Interviewer: The target is a universal stress protein from Bradyrhizobium: MYRRILLAFDGSPDGRDALVHAQNVAAACGSTVHLVAVVDSPKQMLALEEGASSLANKAVETRALLEEAVRQLTGTGCAAAGKLNYGRPAEQIMLAAVEIGADLIIVGRRYQGALARYLNGQADESMLPQPPCSVLIVAKSERAQAA

The starting antibody Fv is: VH: EVQLVESGGGLIQPGGSLRLSCAASGLTVSDYSMSWVRQAPGKGLEWVSVIYPKGITFYADSVKGRFTISRDNSKNTLYLQMNSLRAEDTAVYYCARYFLDDPSWGQGTLVTVSS VL: DIQMTQSPSSLSASVGDRVTITCQASQDIYLNLNWYQQKPGKAPKLLIYDASNLHTGVPSRFSGSGSGTDFTFTISSLQPEDIATYYCQQNYNSPQTFGQGTRLEIK

Predicted complex (target, then binder):
């Protein structure tokens, strides 16, 4: 079954639904949950006017959200740890999954487009042409809206 | 306590082969990214190779096609098979484990490649 | 491969001095930069990860800063036990390459 789950966490509503889903899968399978949050920066000249401090500020904010999410999981008895990565989201999610030996990658809808571009060969083809394990994309809850 | 102990270094002629071993205790080798890093005498650190928990491997361009990283999970041991050795491969070889920004390193084993 | 260029290659300073070492990456690596200390005959020891975070047990006189391609490592007040060679390492992709090192000596 799943022993090591990678959760790509971004603090959005879809990201929080993904967190709950990861918690449920981990409870059912006795899994550990590794959270990764990816800090991405604008590609160009923002580094000239606000680049370094903007990236550092994003990192501080993202770390706080990540730590809160880890505490939520550990507070329910789940074995969990978090890591902040920097770069292109799809590449960093795949690298993190490889590093921890993930059996399952869980992502919110926010990462869906980036992952699709990666899997279609838009990213550097030298590394991982396909995901190292199953990927679960968690969308927002439709049950609450349908009721 | 994590311990990584390298062995198998020695003197070899150019074109020869050696296999380095890294015996691990306090961790399970197959649970972590395991790497080889080398250091030529009086020179800096050079990353050589990595093996990830699911068996995916990567190599530095300088060793690609000549070196093979592997592991034996029953012996909890990491290996580096080095073929077609060159003088430029002379170095102390370290094994290392990465874990959530808390790496562990062995003490190193010396490989000398000379005529 | 991402090339990492350190400056200076060697450095001599007195106890109590502020020491600065720089590292430049050949491409944007965001904050994916580590700093290692290596004493003669010993394995490298991680000091700083992700450009600016002190590894557990590392004295507060060590610090790091920078992002993108330009990074700085600082010892605020040099101590005798800081004699070592210091390396930056990018952790953005494989191979996770090192700078060529900076040998630090006490006058």
């Amino acid at each position: 079954m799943y022993r090591r789950i990678l959760l790509a966490f971004d603090g959005s509503p879809d990201g929080r639904d993904a967190l709950v889903h990861a918690q449920n899968v981990a409870a059912a399978c006795g899994s550990t949950v590794h959270l990764v949050a990816v800090v991405d920066s604008p590609k160009q000249m923002l580094a000239l006017e606000e680049g370094a401090s903007s990236l550092a500020n994003k990192a501080v904010e993202t770390r706080a959200l990540l730590e809160e999410a880890v505490r939520q999981l550990t507070g329910t008895g789940c074995a969990a740890a978090g890591k902040l990565n920097y770069g292109r989201p799809a590449e960093q999610i795949m690298l993190a999954a490889v590093e921890i030996g993930a059996d399952l990658i869980i992502v919110g809808r926010r990462y869906q487009g980036a992952l699709a571009r990666y899997l279609n060969g838009q990213a550097d083809e030298s590394m991982l042409p396909q995901p190292p394990c199953s990927v679960l994309i968690v969308a927002k809850s439709e049950r609450a809206q349908a009721a | 306590e994590v311990q990584l102990v390298e062995s198998g270094g020695g003197l070899i002629q150019p074109g020869g082969s050696l296999r380095l071993s890294c015996a691990a205790s306090g961790l399970t080798v197959s649970d972590y990214s395991m790497s080889w890093v080398r250091q030529a005498p009086g020179k800096g650190l050079e990353w050589v190779s990595v093996i990830y928990p699911k068996g995916i491997t990567f190599y530095a361009d300088s060793v690609k096609g000549r070196f093979t990283i592997s592991r034996d999970n029953s012996k909890n041991t990491l290996y580096l098979q080095m073929n077609s050795l060159r003088a430029e491969d002379t170095a102390v070889y370290y094994c290392a484990r990465y874990f959530l920004d808390d790496p562990s390193w062995g003490q190193g084993t010396l490989v000398t490649v000379s005529s | 491969d991402i090339q990492m260029t350190q400056s200076p290659s060697s450095l001599s300073a007195s106890v109590g001095d502020r020491v600065t070492i720089t590292c430049q990456a050949s491409q944007d690596i965001y904050l994916n930069l580590n700093w290692y200390q290596q004493k003669p005959g010993k394995a490298p020891k991680l000091l700083i990860y992700d450009a600016s975070n002190l590894h557990t047990g590392v004295p507060s006189r060590f610090s790091g800063s920078g992002s993108g391609t330009d990074f700085t490592f600082t010892i605020s007040s040099l101590q005798p036990e800081d004699i070592a060679t210091y390396y930056c390492q990018q952790n953005y992709n494989s191979p996770q390459t090192f700078g060529q090192g900076t040998r630090l000596e006490i006058k």

Where do they meet?

Designer: The heavy chain sits against a target helix at Val98 and Glu99, the light chain against strand residue Tyr86 and the adjoining loop. Numbering is sequential along each chain, and residues not marked heavy or light are the target's. Nothing is measured in a lab: both structures and outcomes are computed.

Interviewer: The first mutant combines heavy P53L, heavy D101E and light Y30R. Heavy Pro53 touches Glu99 through Gly101, heavy Asp101 pairs with Lys83, and light Tyr30 lies against Tyr86 and Gly87. Is predicted binding worse than the start's?

Designer: Yes, far worse. The model finds no reliable placement, and three contacts change together, so blame cannot be assigned.

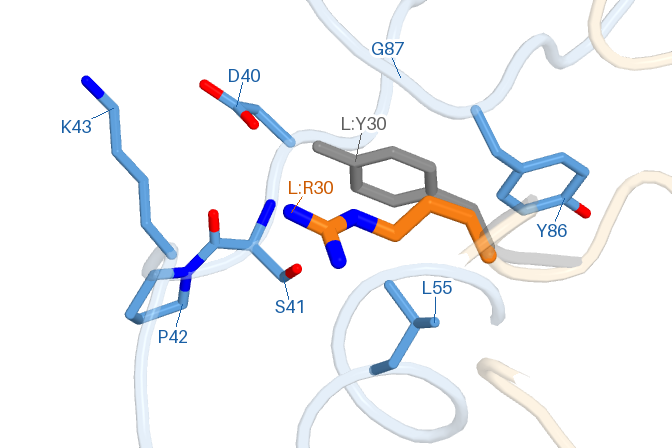
Light Y30R overlaid on the earlier pose near Tyr86 and Gly87, with the old side chain gray, the new orange and target residues blue. Throughout, dashed lines are the polar contacts of just the one model drawn; only those that persist from model to model count as bonds in the text.

Interviewer: Heavy Y52H replaces a CDR-H2 tyrosine resting on Val98 and Glu99. How would you classify it?

Designer: As predicted affinity-enhancing, and it becomes the running best. The histidine keeps Val98, and light Tyr30 gains Ser41. A smaller ring may fit this helix more comfortably.

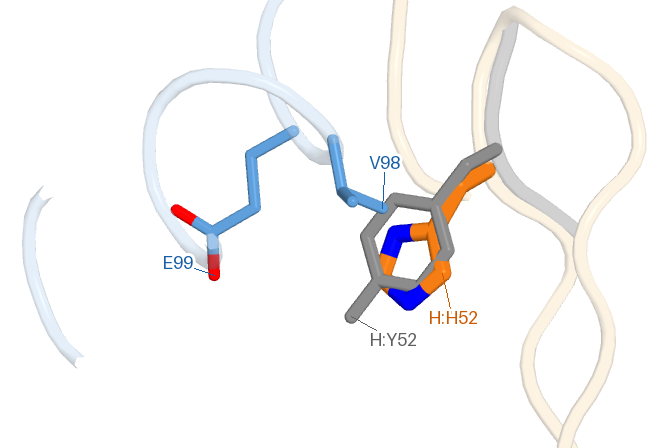
Heavy Y52H beside Val98 and Glu99.

Interviewer: Consider heavy K54I with light Y30T and D50V. Heavy Lys54 touches Gly101, hydrogen-bonds to Ala102's backbone and pairs with Asp103; both light residues contact Tyr86. Would these mature affinity?

Designer: No, predicted affinity erodes sharply, with no dependable pose. Disturbing two partners of Tyr86 might contribute.

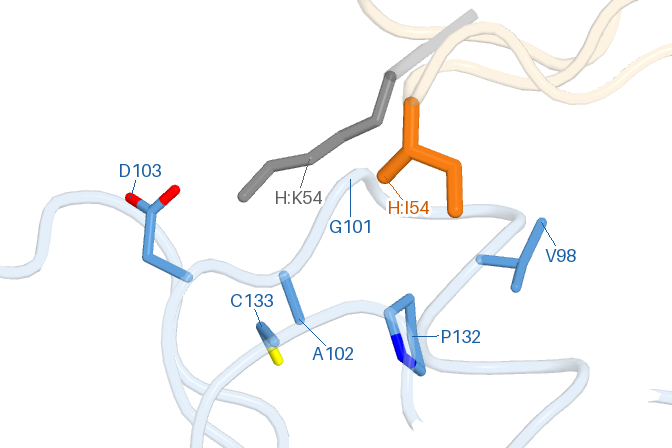
Heavy K54I overlaid on the earlier pose near Gly101, Ala102 and Asp103.

Interviewer: Suppose that lysine gets heavy K54G, alongside light S94K and P95I, at CDR-L3 positions without steady contacts. An upgrade?

Designer: Yes, a predicted upgrade, and all three carry forward. Heavy Gly54 only grazes Gly101, and light Lys94 brushes Ser126 and Met127. Heavy Phe58 gains Leu128, and light Tyr92's backbone bonds to Gln92. The Asp103 salt bridge appears dispensable, though no substitution earns individual credit.

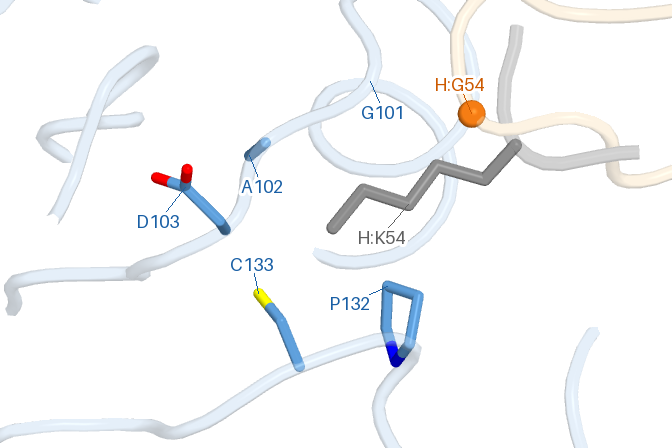
Heavy K54G near Gly101, Ala102 and Asp103.

Interviewer: Light N93F replaces an asparagine lying against Met127. Is it worse than the running best?

Designer: Yes, modelled binding is worse. The ring meets Ser126 instead, and despite gains elsewhere, light Asn32 stops packing against Tyr86. The bulk may unsettle the light chain's fit.

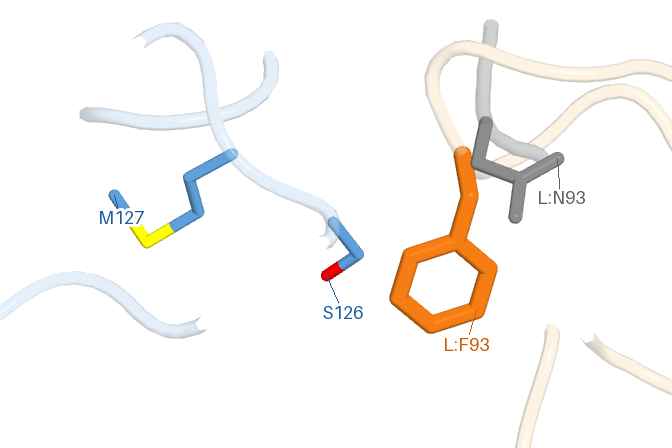
Light N93F beside Ser126 and Met127.

Interviewer: Light K94I changes the lysine brushing Ser126 and Met127. Enhancing, reducing or neutral?

Designer: Affinity-reducing, by prediction. Isoleucine reaches Leu95, yet that hydrophobic contact does not pay off. A flexible, charged side chain probably suits this loop better.

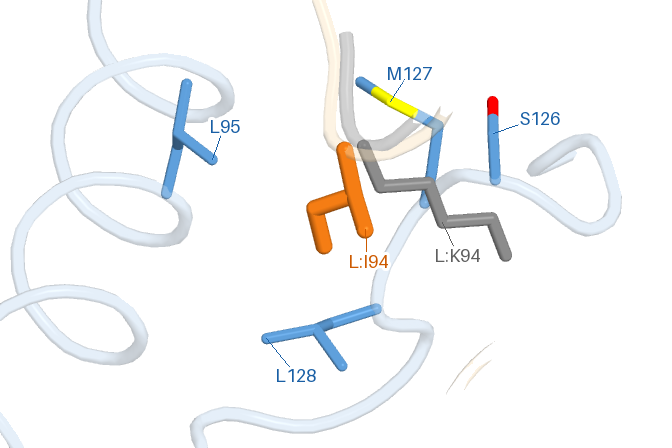
Light K94I among Leu95, Ser126, Met127 and Leu128.

Interviewer: Take heavy F58Y, heavy D102L and light N93F. Heavy Phe58 rests on Leu128, heavy Asp102 has no steady partner, and light Asn93 touches Met127. Are these affinity-maturing?

Designer: No, computed affinity falls steeply. None of the new residues holds a contact, and light Tyr92's bond to Gln92 disappears. Tyrosine's hydroxyl may be unwelcome beside a leucine.

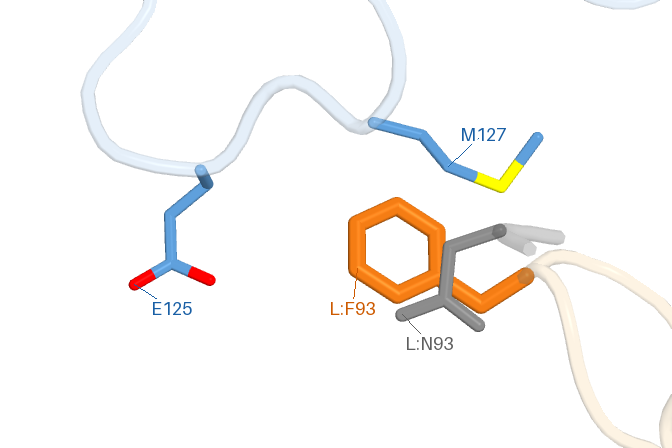
Light N93F near Glu125 and Met127.

Interviewer: What if heavy F58Y and light N93F come with heavy I56T, replacing an isoleucine against Val98? Does binding improve?

Designer: No, it is a large predicted downgrade. The threonine scarcely reaches Val98, neither ring holds a contact, and the pose moves. Light Asp50 pairs with Arg63, but heavy Asp31 loses Arg4 and heavy His52 loses Val98. Added polarity plausibly loosens the hydrophobic patch.

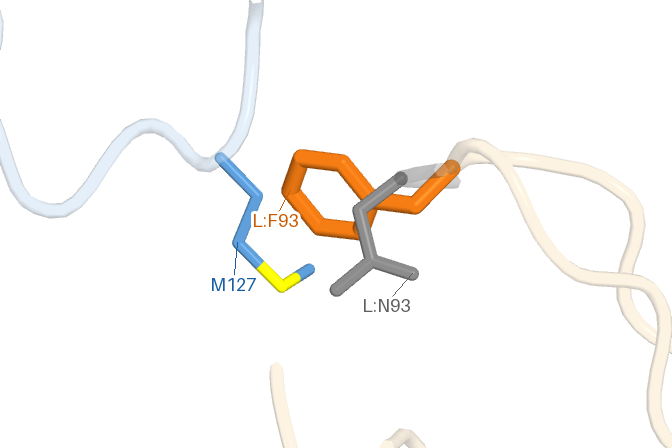
Light N93F near Met127.

Interviewer: Now light Y30I, N93F and K94S. The tyrosine hydrogen-bonds to Asp40 and covers Tyr86 and Gly87; the other two sit by Met127. Is this mutant worse?

Designer: Yes, far worse in prediction, with no trustworthy pose. Isoleucine offers neither ring nor hydroxyl, but light N93F is already unfavorable alone.

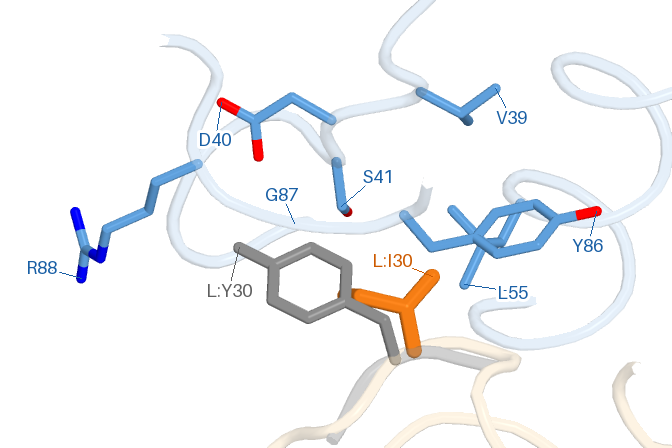
Light Y30I overlaid on the earlier pose near Asp40, Tyr86 and Gly87.

Interviewer: How do you classify heavy S30D with light Y30H and L31M? Heavy Ser30 grazes Arg4, light Tyr30 bonds to Asp40, and light Leu31 touches Leu55 and Tyr86.

Designer: As strongly affinity-reducing in the model. The aspartate still only grazes Arg4. Histidine bonds to Ser41 instead, both light positions keep their packing partners, and light Asn32 stops packing against Tyr86. These modest shifts hardly explain so large a drop.

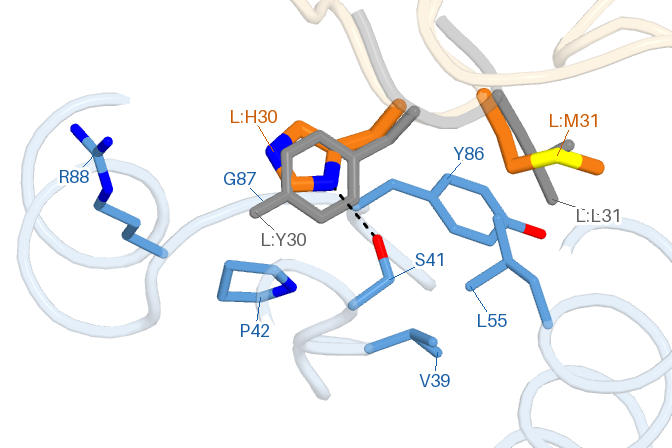
Light Y30H and L31M near Ser41, Leu55, Tyr86 and Gly87.

Interviewer: Heavy Y32S, heavy Y98G and light N91H all replace residues without steady target contacts. Would they mature affinity?

Designer: Yes, predicted affinity matures, making this the running best. The new residues make no steady contacts either, but heavy Ser33 bonds to Glu99's backbone and light Tyr30 packs against Asp40. The effect is presumably indirect, perhaps through how the loops settle.

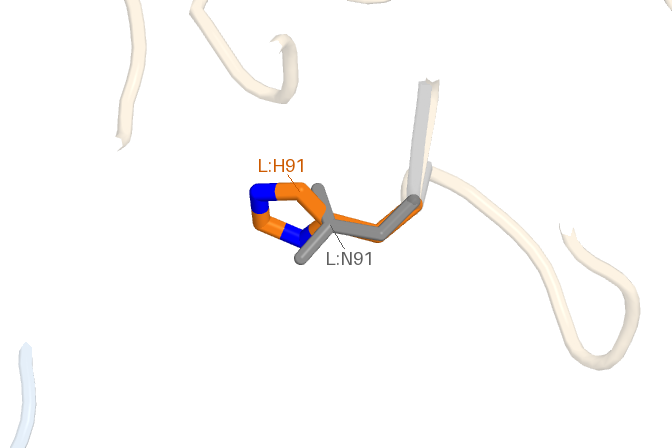
Light N91H, with no target residue close enough to draw.

Interviewer: Suppose we swap in heavy P53R, heavy F99K and light Y30Q. The proline touches Ile100, the phenylalanine nothing steadily, and the tyrosine Asp40, Tyr86 and Gly87. An upgrade?

Designer: No, a predicted downgrade. Glutamine bonds to Asp40 and Gly87's backbone, while the lysine finds no partner. Arginine bonds to His34 and, through its backbone, Glu99, but approaches Arg4. Charge repulsion may offset the added bonds.

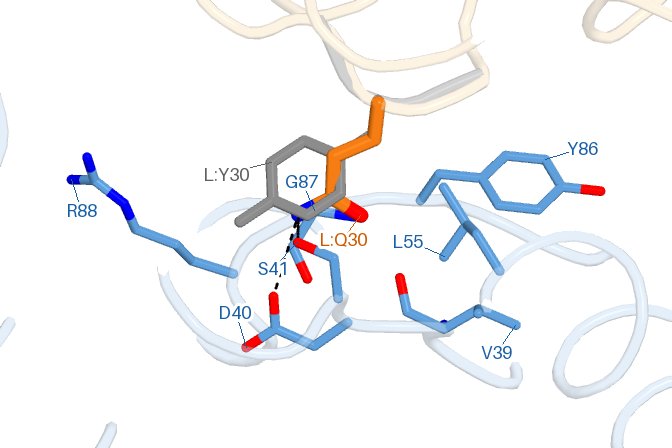
Light Y30Q near Asp40, Tyr86 and Gly87.

Interviewer: Light Y92F changes a tyrosine that hydrogen-bonds to Glu91 and, through its backbone, Gln92. Is binding worse?

Designer: No, the predictions are comparable, and the tyrosine stays. Phenylalanine loses the Glu91 bond, keeps Gln92 and meets Met127. The hydroxyl seems expendable, or the new packing compensates.

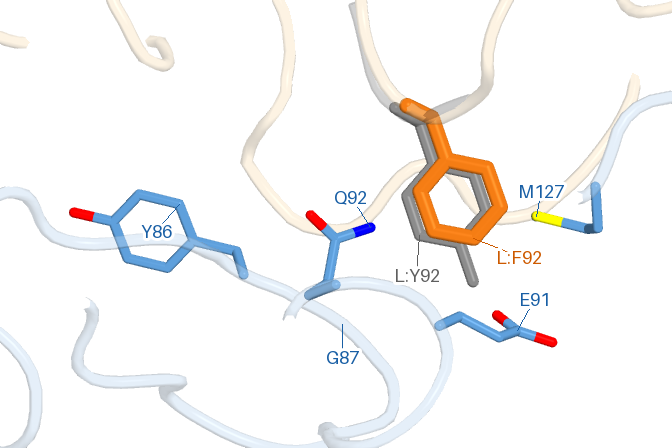
Light Y92F near Glu91, Gln92 and Met127.

Interviewer: Heavy I56T, heavy F58Y and light N93F return on the newer running best. Both heavy residues contact Val98, heavy Phe58 also Leu128, and light Asn93 touches Ser126. Which class?

Designer: Predicted affinity-reducing. Light Phe93 nestles among Glu91, Leu95, Met127 and Leu128, and the threonine keeps Val98. But heavy Tyr58 only skims Leu95, and heavy Ser33, His52 and Pro53 lose helix contacts, which likely outweighs the gains.

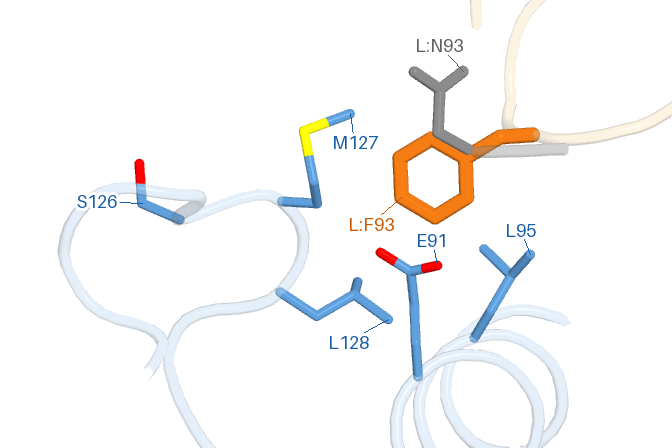
Light N93F among Glu91, Leu95, Met127 and Leu128.

Interviewer: Would heavy F58Y and light N93F mature affinity alongside heavy D101T, whose aspartate now lacks a steady partner?

Designer: No, modelled affinity erodes greatly. Light Phe93 contacts Glu91, Leu95 and Met127, but neither new heavy residue engages, and the bonds to Glu99 and Gln92 vanish. Again, the new packing may come at the expense of existing anchors.

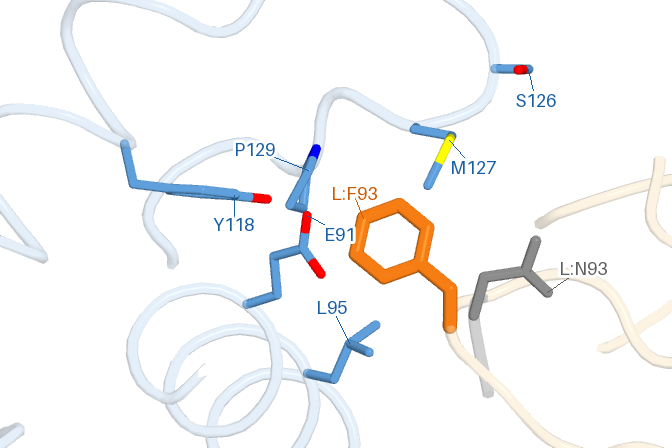
Light N93F near Glu91, Leu95 and Met127.

Interviewer: Which design is best overall?

Designer: The one with heavy Y32S, Y52H, K54G and Y98G plus light N91H, S94K and P95I, predicted to bind far better than the start: VH: EVQLVESGGGLIQPGGSLRLSCAASGLTVSDSSMSWVRQAPGKGLEWVSVIHPGGITFYADSVKGRFTISRDNSKNTLYLQMNSLRAEDTAVYYCARGFLDDPSWGQGTLVTVSS VL: DIQMTQSPSSLSASVGDRVTITCQASQDIYLNLNWYQQKPGKAPKLLIYDASNLHTGVPSRFSGSGSGTDFTFTISSLQPEDIATYYCQQHYNKIQTFGQGTRLEIK

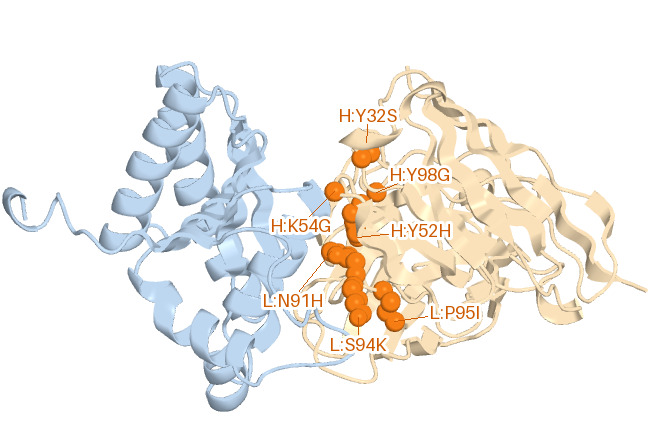
The final complex, target pale blue and binder pale orange, with side chains that differ from the start as orange spheres.

Interviewer: What does this target want from a binder?

Designer: At the helix, the predictions favor histidine over tyrosine at heavy 52, heavy Ser33 bonding to Glu99's backbone, and nonpolar heavy Pro53, Ile56 and Phe58 covering Ile100, Val98 and Leu128. Around Tyr86, they favor light Tyr30, Leu31, Asn32 and Asp50. In CDR-L3, they favor either aromatic tested at light 92, asparagine at light 93, and lysine at light 94, which ends up bonding to the Glu125 and Ser126 backbone.

They disfavor phenylalanine at light 93 and isoleucine at light 94, each unfavorable alone. Replacing light Tyr30 or heavy Pro53, or adding hydroxyls at heavy 56 and 58, also looks risky, though that evidence comes only from combined substitutions.